# Shaping a minibinder against L-rhamnose 1-epimerase

The target, L-rhamnose 1-epimerase from Bacteroidota: MKRVGMVTGIRPEKIAYYKELHAATWQGVLKKIHEANIRNYTIYLKQIDTAYYLFSHYEYIGTDYESDMKKIAADSVTQRWWRETAPCQLPLPEAAAKGETWTAMEEVFHAD

The starting design, a 64-residue minibinder: SKMTAEEIEKLIDEAYEKYFDQVDEYFEENGDDDNDDTIEYVMKAESNFMAARIRAKLLLAAQQ

This is the structural model for those sequences.
């Protein structure tokens, strides 16, 4: 099992829309997340100083993480979902330098 | 000579639109199957989008 924690920024004016989207996450998106062996997927929102951040965590129970992520990206419903969510987000500098959205966080503690 | 932050954000928004339009067009022409051809196309489209976003962010940083 792999635990994944990530962080990105969010445009303040898009917070309400982002929450609205996730209050009724499309069933096809949820299905693909599950099929990709992702479990216990949670996203938190926090204001730190004047900026707003999304912190995500999930568990991956599969055997080939890269392959499963590529299959998610190849899904049409997921791509239409990302068309709605990606403009809301503000990558941190290190993710932006790689052309990515989320920045991986170091795990420092876990208890079952 | 320098681009404004608004102009750079517009380039990023244009890169998002181009990427998602390319992917939508692919699915309309080829169906929704997540086979190896679909994966390869999406990965190439992502690479072009990532390159465009990197260029826009570098322009912004150069103006700081």
């Amino acid at each position: 099992m792999k635990r994944v924690g990530m962080v990105t920024g969010i445009r303040p004016e898009k917070i309400a829309y982002y929450k609205e989207l996730h209050a009724a996450t499309w069933q096809g998106v949820l299905k693909k997340i599950h099929e990709a062996n992702i479990r216990n997927y949670t996203i938190y929102l926090k204001q730190i100083d004047t900026a707003y951040y999304l912190f995500s965590h999930y568990e991956y129970i599969g055997t080939d993480y890269e392959s499963d992520m590529k299959k998610i990206a190849a899904d049409s419903v997921t791509q239409r979902w990302w068309r709605e969510t990606a403009p809301c987000q503000l990558p941190l500098p290190e993710a932006a330098a790689k052309g990515e959205t989320w920045t991986a966080m170091e795990e420092v503690f876990h208890a079952d | 000579s320098k681009m404004t932050a608004e102009e750079i954000e517009k380039l990023i928004d244009e890169a998002y639109e181009k990427y998602f339009d390319q992917v939508d067009e692919y699915f309309e022409e080829n169906g929704d199957d997540d086979n190896d051809d679909t994966i390869e196309y999406v990965m190439k489209a992502e690479s072009n989008f990532m390159a465009a976003r990197i260029r826009a962010k570098l322009l912004l940083a150069a103006q700081q």

The site includes a largely helical stretch of the target, K70 to P87, and a loop-rich stretch, Q89 to T101, with R11 nearby. The binder meets it with two helices and their connecting loop. All structures and binding outcomes here come from prediction, not measurement.

Each mutant is built on, and compared with, the working design, the best so far. Substitutions always refer to the binder.

## Helix 1 near target A86 and R11

In the Y16E mutant, predicted recognition of the target is far better. On helix 1, Y16 rests on target A86 and hydrogen-bonds to its backbone. Glutamate keeps only the packing, and binder D13 loses its salt bridge to target R11. These contacts do not explain the gain, though an acid may suit a site rich in arginine. Y16E is carried forward.

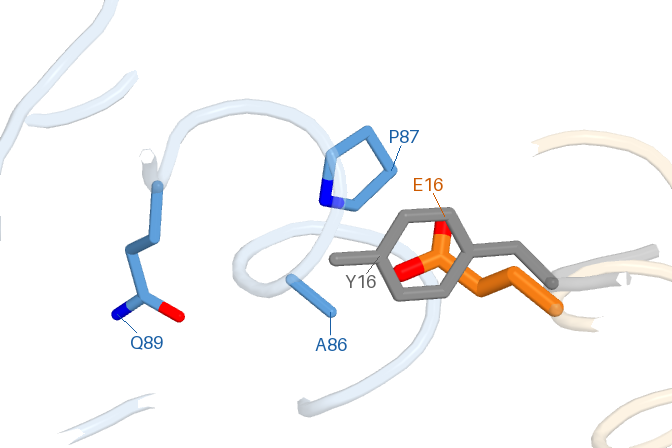
Y16E beside target A86, P87 and Q89, with the old side chain gray, the new one orange and target residues blue. Here and below, any dashes link polar atoms that lie close in one sampled model; the discussion ignores those that don't recur across predictions.

E9D is likely neutral for binding. Neither acid holds a steady target contact from this helix 1 position in this comparison, which may be why shortening it matters little. The working design keeps E9.

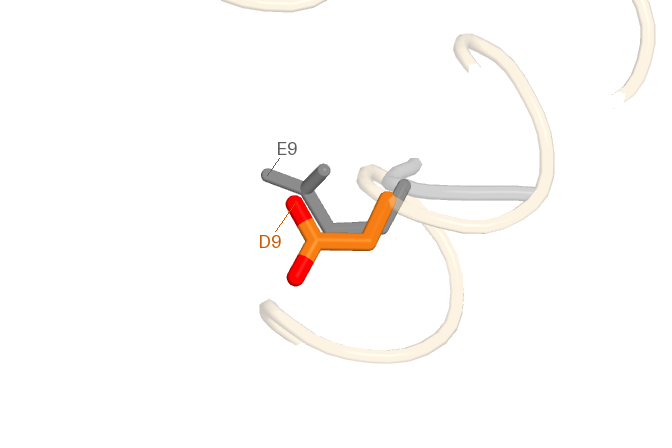
E9D, with no target residue close enough to be drawn.

## Helix 2 along the target surface

For V42Y/I54Y, the predicted affinity declines sharply. In the working design, V42 lies against target A73, and I54 against K98 and G99. The mutant cannot be placed reliably on the target. Two bulky rings may crowd helix 2, but neither can be blamed alone, and both are dropped.

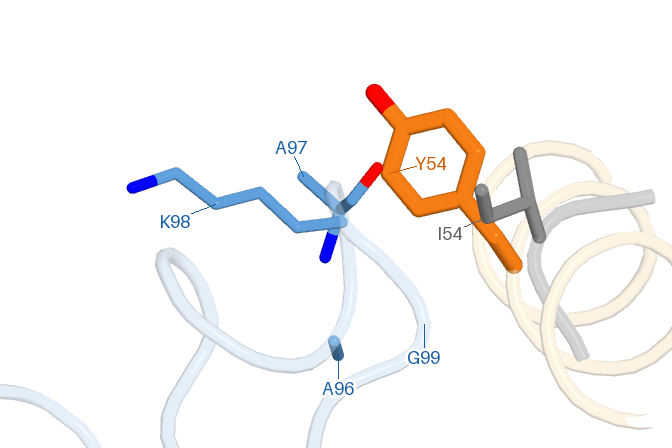
I54Y, laid onto the earlier design's pose, near target A96, A97, K98 and G99.

In the K57Y mutant, modelled recognition is better. Lysine touches target A96, whereas tyrosine covers both A96 and A97, and binder R53 gains packing against target E100. A flat ring plausibly covers these small nonpolar side chains better than a flexible, charged chain does. Y57 joins the working design.

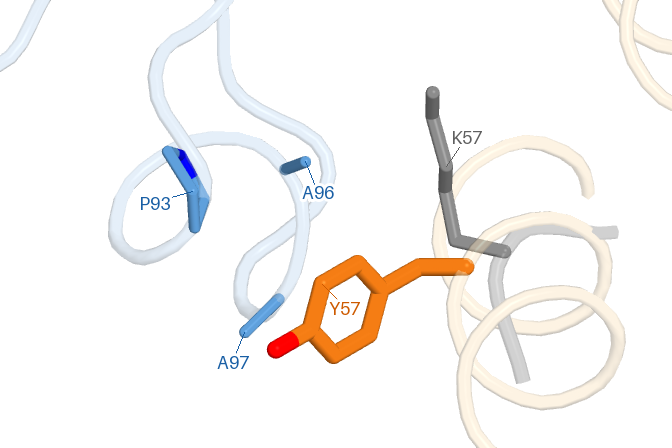
K57Y beside target P93, A96 and A97.

## The connecting loop and its flanking helices

F27Y/E40D/I54G is likely detrimental to binding. On helix 1, F27 lies across target A74, D75, S76 and Q79. Tyrosine keeps the packing on S76 and Q79 and hydrogen-bonds to the A74 backbone. On helix 2, position 40 has no steady contact with either acid, and G54 only grazes target A96 to G99. Binder E9, which pairs with target R11 in the current working design, loses that salt bridge. The loss cannot be assigned to one substitution, and the set is discarded.

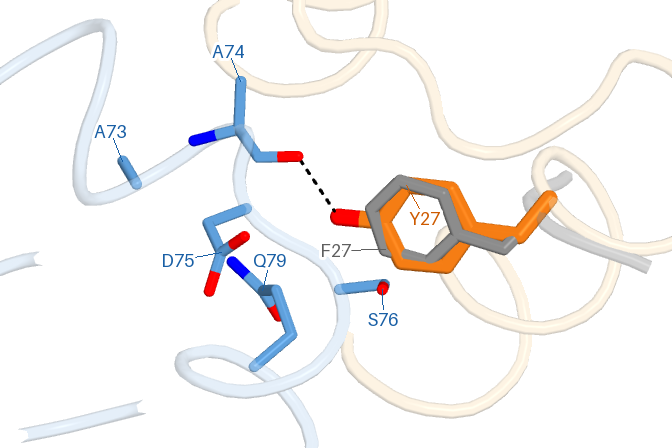
F27Y among target A73, A74, D75, S76 and Q79.

For D32G, the computed affinity declines. In the binder's loop, D32 packs against target S76 and hydrogen-bonds to it, while glycine merely brushes the area. Removing the carboxylate probably costs an anchor and may also loosen the loop. D32 stays.

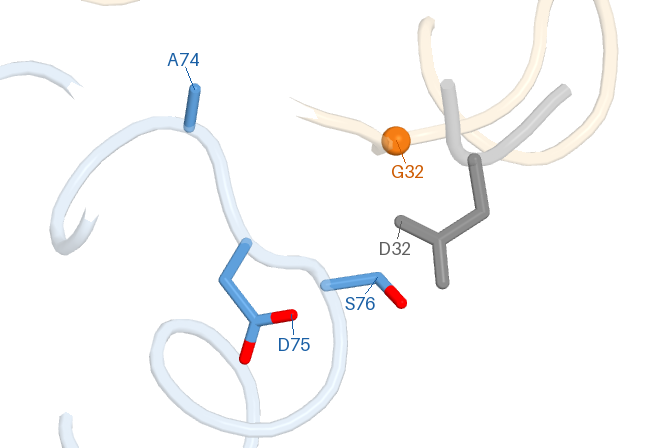
D32G near target A74, D75 and S76.

## The face of helix 1

In the E16Y mutant, a reversion, predicted recognition is far poorer. E16 only skims target A86 and P87, whereas tyrosine packs on both and restores the hydrogen bond to the A86 backbone. However, binder F20 loses its packing on A86, and binder R53 its packing on target G99 and E100. The ring may gain local contact at the expense of the overall fit. E16 is retained.

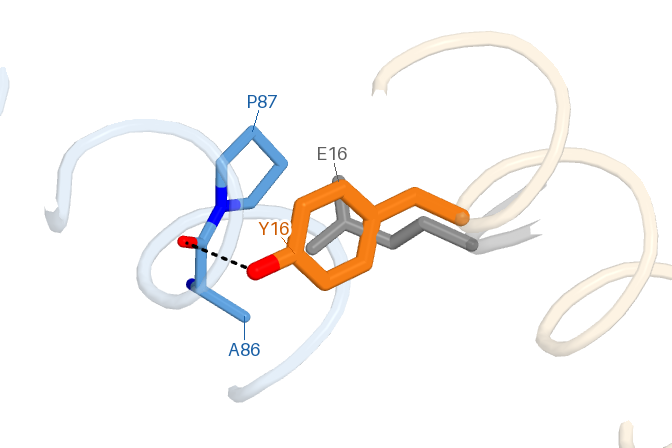
E16Y beside target A86 and P87.

D24E is likely neutral for binding. D24 forms a salt bridge with target R80, and the longer glutamate pairs with R83 instead. Trading one arginine for another seems an even exchange, and the working design is unchanged.

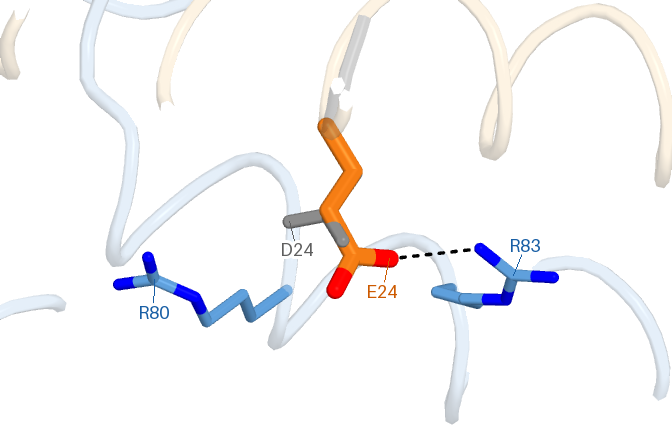
D24E with target R80 and R83.

For E16Q/F20A/Y57H, the expected affinity falls steeply, and no dependable bound arrangement emerges. The mutant removes the charge at 16, the F20 ring that lies on target W82, R83 and A86, and the tyrosine covering A96 and A97. Weakening both helices together may be too much, though the individual costs are unknown. None is kept.

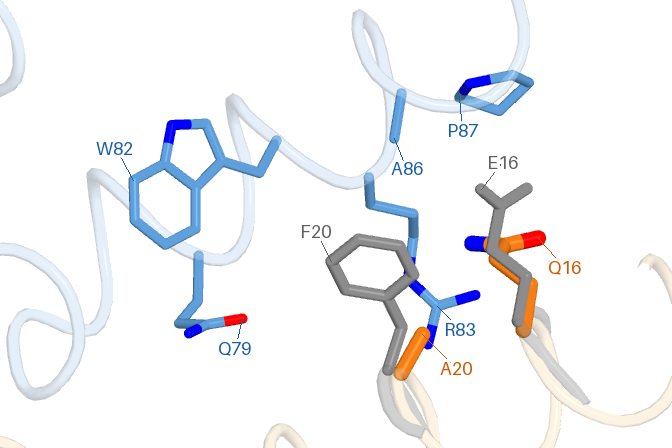
F20A and E16Q, laid onto the earlier design's pose, near target Q79, W82, R83, A86 and P87.

## Around target K71 to Q79

In the D34W mutant, predicted recognition is far poorer. D34, in the binder's loop, makes only glancing contact with target K32, K71 and A74. With tryptophan, the binder has no reliable placement, suggesting that this corner cannot accommodate so large a ring. The substitution is dropped.

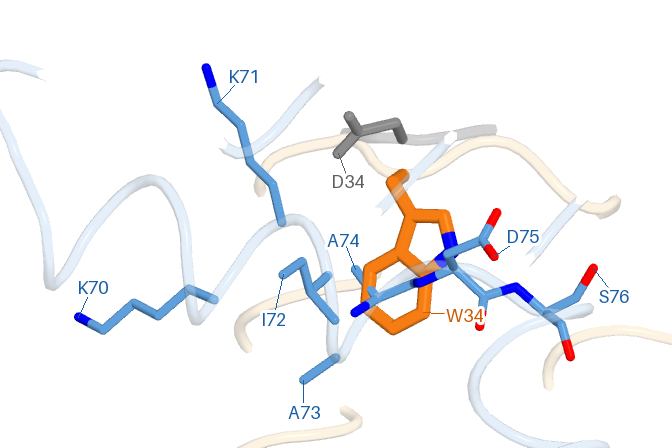
D34W, laid onto the earlier design's pose, against target K70 to S76.

E16I/V23H is likely very detrimental to binding. It puts a branched hydrocarbon in place of the acid near target A86 and P87, and a polar ring in place of the valine resting on Q79. The bound position becomes uncertain. Either helix 1 change could be responsible, and neither is kept.

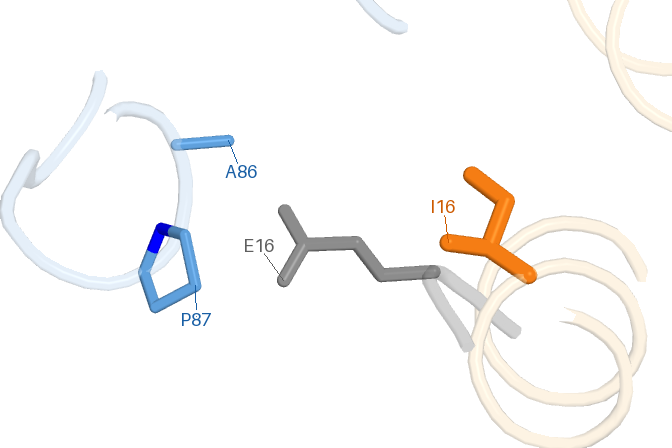
E16I near target A86 and P87.

## Contacts across both helices and the loop

For R53H, the modelled affinity declines. From helix 2, R53 packs on target G99 and E100 and hydrogen-bonds to their backbone and to T101. Histidine retains only the packing on G99, probably because it lacks arginine's reach and its array of hydrogen-bond donors. R53 stays.

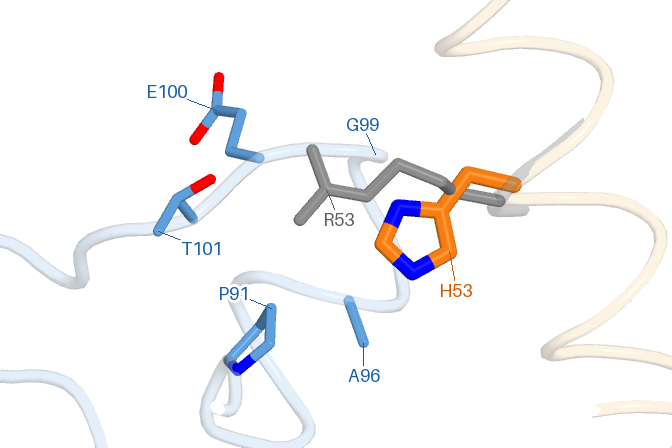
R53H near target P91, A96, G99, E100 and T101.

In the F27Y/D34V/I54G mutant, predicted recognition is better. Y27 again hydrogen-bonds to the backbone of target A74, and G54 makes little contact. V34 settles against target K71, A74 and D75, where aspartate hardly engaged. Elsewhere, binder Y57 gains a hydrogen bond to target R11.

Compare F27Y/E40D/I54G, which fares worse from the same parent. The difference points to D34V, whose compact nonpolar side chain may fit where tryptophan does not, although leaving E40 intact could also matter. All three substitutions are carried forward.

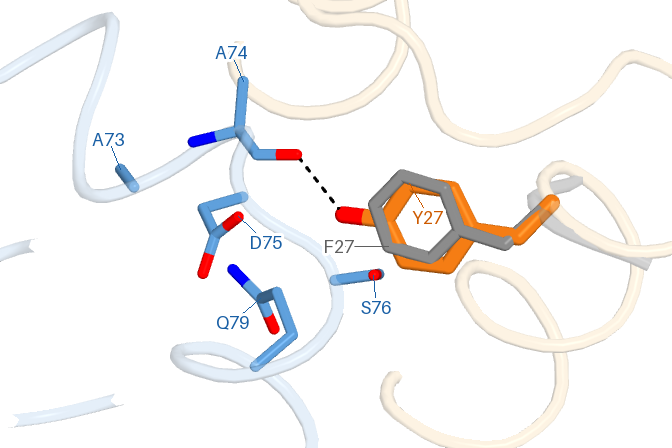
F27Y, here combined with D34V and I54G, among target A73, A74, D75, S76 and Q79.

F20H/L58F is likely very detrimental to binding. F20 spans target W82, R83 and A86, but histidine touches only R83. On helix 2, L58 lies on target P93, A96 and A97, while phenylalanine finds no steady contact. Both helices lose nonpolar packing, and either loss could drive the result. F20 and L58 stay.

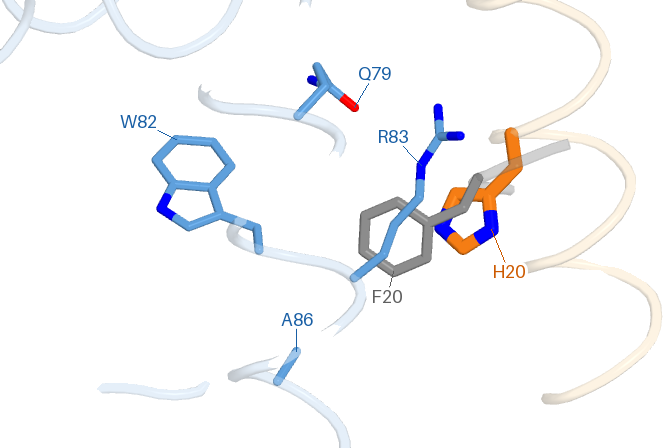
F20H near target Q79, W82, R83 and A86.

For V23H/V42E/Y57Q, the computed affinity drops sharply, and the complex cannot be modelled with confidence. V23 rests on target Q79 and V42 on A74. Y57 by now packs on target L90 and P91 and hydrogen-bonds to R11 and the Q89 backbone. More polar replacements plausibly suit these packing positions poorly, but their effects cannot be separated. The set is discarded.

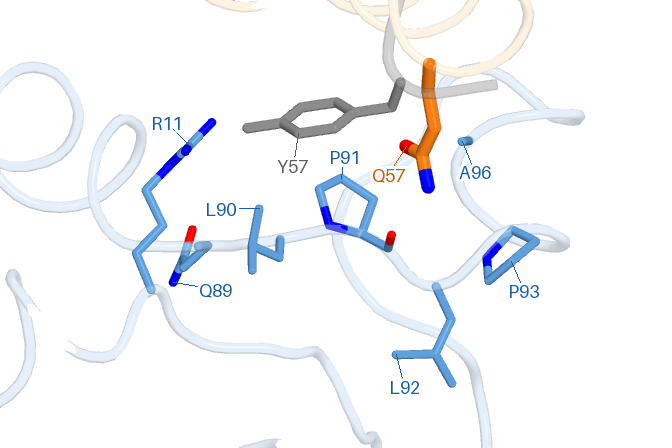
Y57Q, laid onto the earlier design's pose, near target R11, Q89 to P93 and A96.

In the D24E/A61Y mutant, predicted recognition is better. Position 24 switches its salt bridge from target R83 to R80. Near the end of helix 2, A61 has no steady contact, whereas tyrosine packs on target P93 and hydrogen-bonds to the P91 backbone. Aromatic rings often sit well against proline. Since D24E alone is neutral on an earlier background, A61Y is the likelier source of the gain, though it is not tested alone. Both are kept.

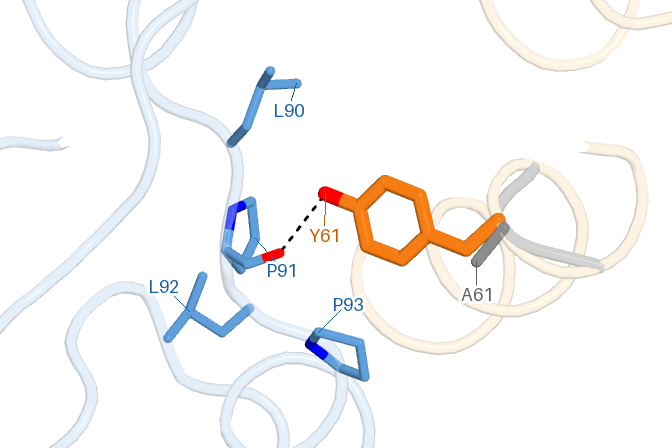
A61Y beside target L90, P91, L92 and P93.

## What this target wants from a binder

The best design carries Y16E/D24E/F27Y/D34V/I54G/K57Y/A61Y and is predicted to bind far better than the starting design.

Its sequence: SKMTAEEIEKLIDEAEEKYFDQVEEYYEENGDDVNDDTIEYVMKAESNFMAARGRAYLLLYAQQ

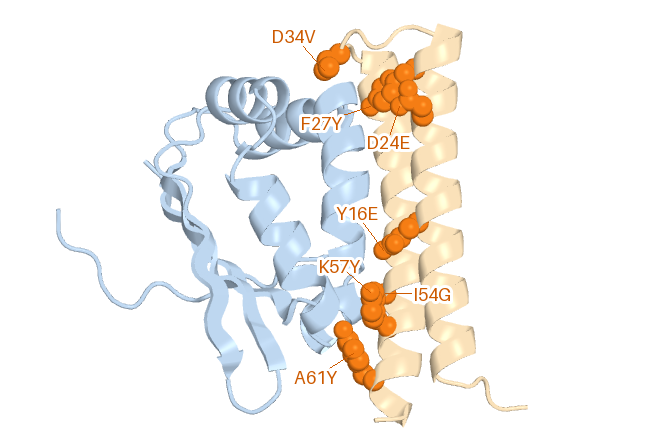
The whole final complex, with the target pale blue, the binder pale orange and side chains that differ from the start as orange spheres.

On helix 1, the predictions favor glutamate over tyrosine at 16. They also favor keeping F20 on target W82, R83 and A86, and V23 on Q79, although these two are changed only in combinations. Binder acids E9, D21 and E24 pair with target R11, R83 and R80 respectively, and either acid appears to serve at 9 and 24. Y27 reaches the target's A74 backbone, but its separate value is unknown.

In the loop, the predictions favor D32 for its hydrogen bond to target S76, and probably a compact nonpolar residue at 34. On helix 2, they favor V42 against target A74, a long hydrogen-bond donor at 53, and Y57, L58 and probably Y61 over the target's proline- and alanine-rich stretch from L90 to A97.

The clearest things to avoid, by these predictions, are tyrosine at 16, glycine at 32, tryptophan at 34 and histidine at 53. Combinations that add bulk at 42 and 54, or put smaller or more polar side chains at the packing positions 20, 23, 42 and 57, are also disfavored.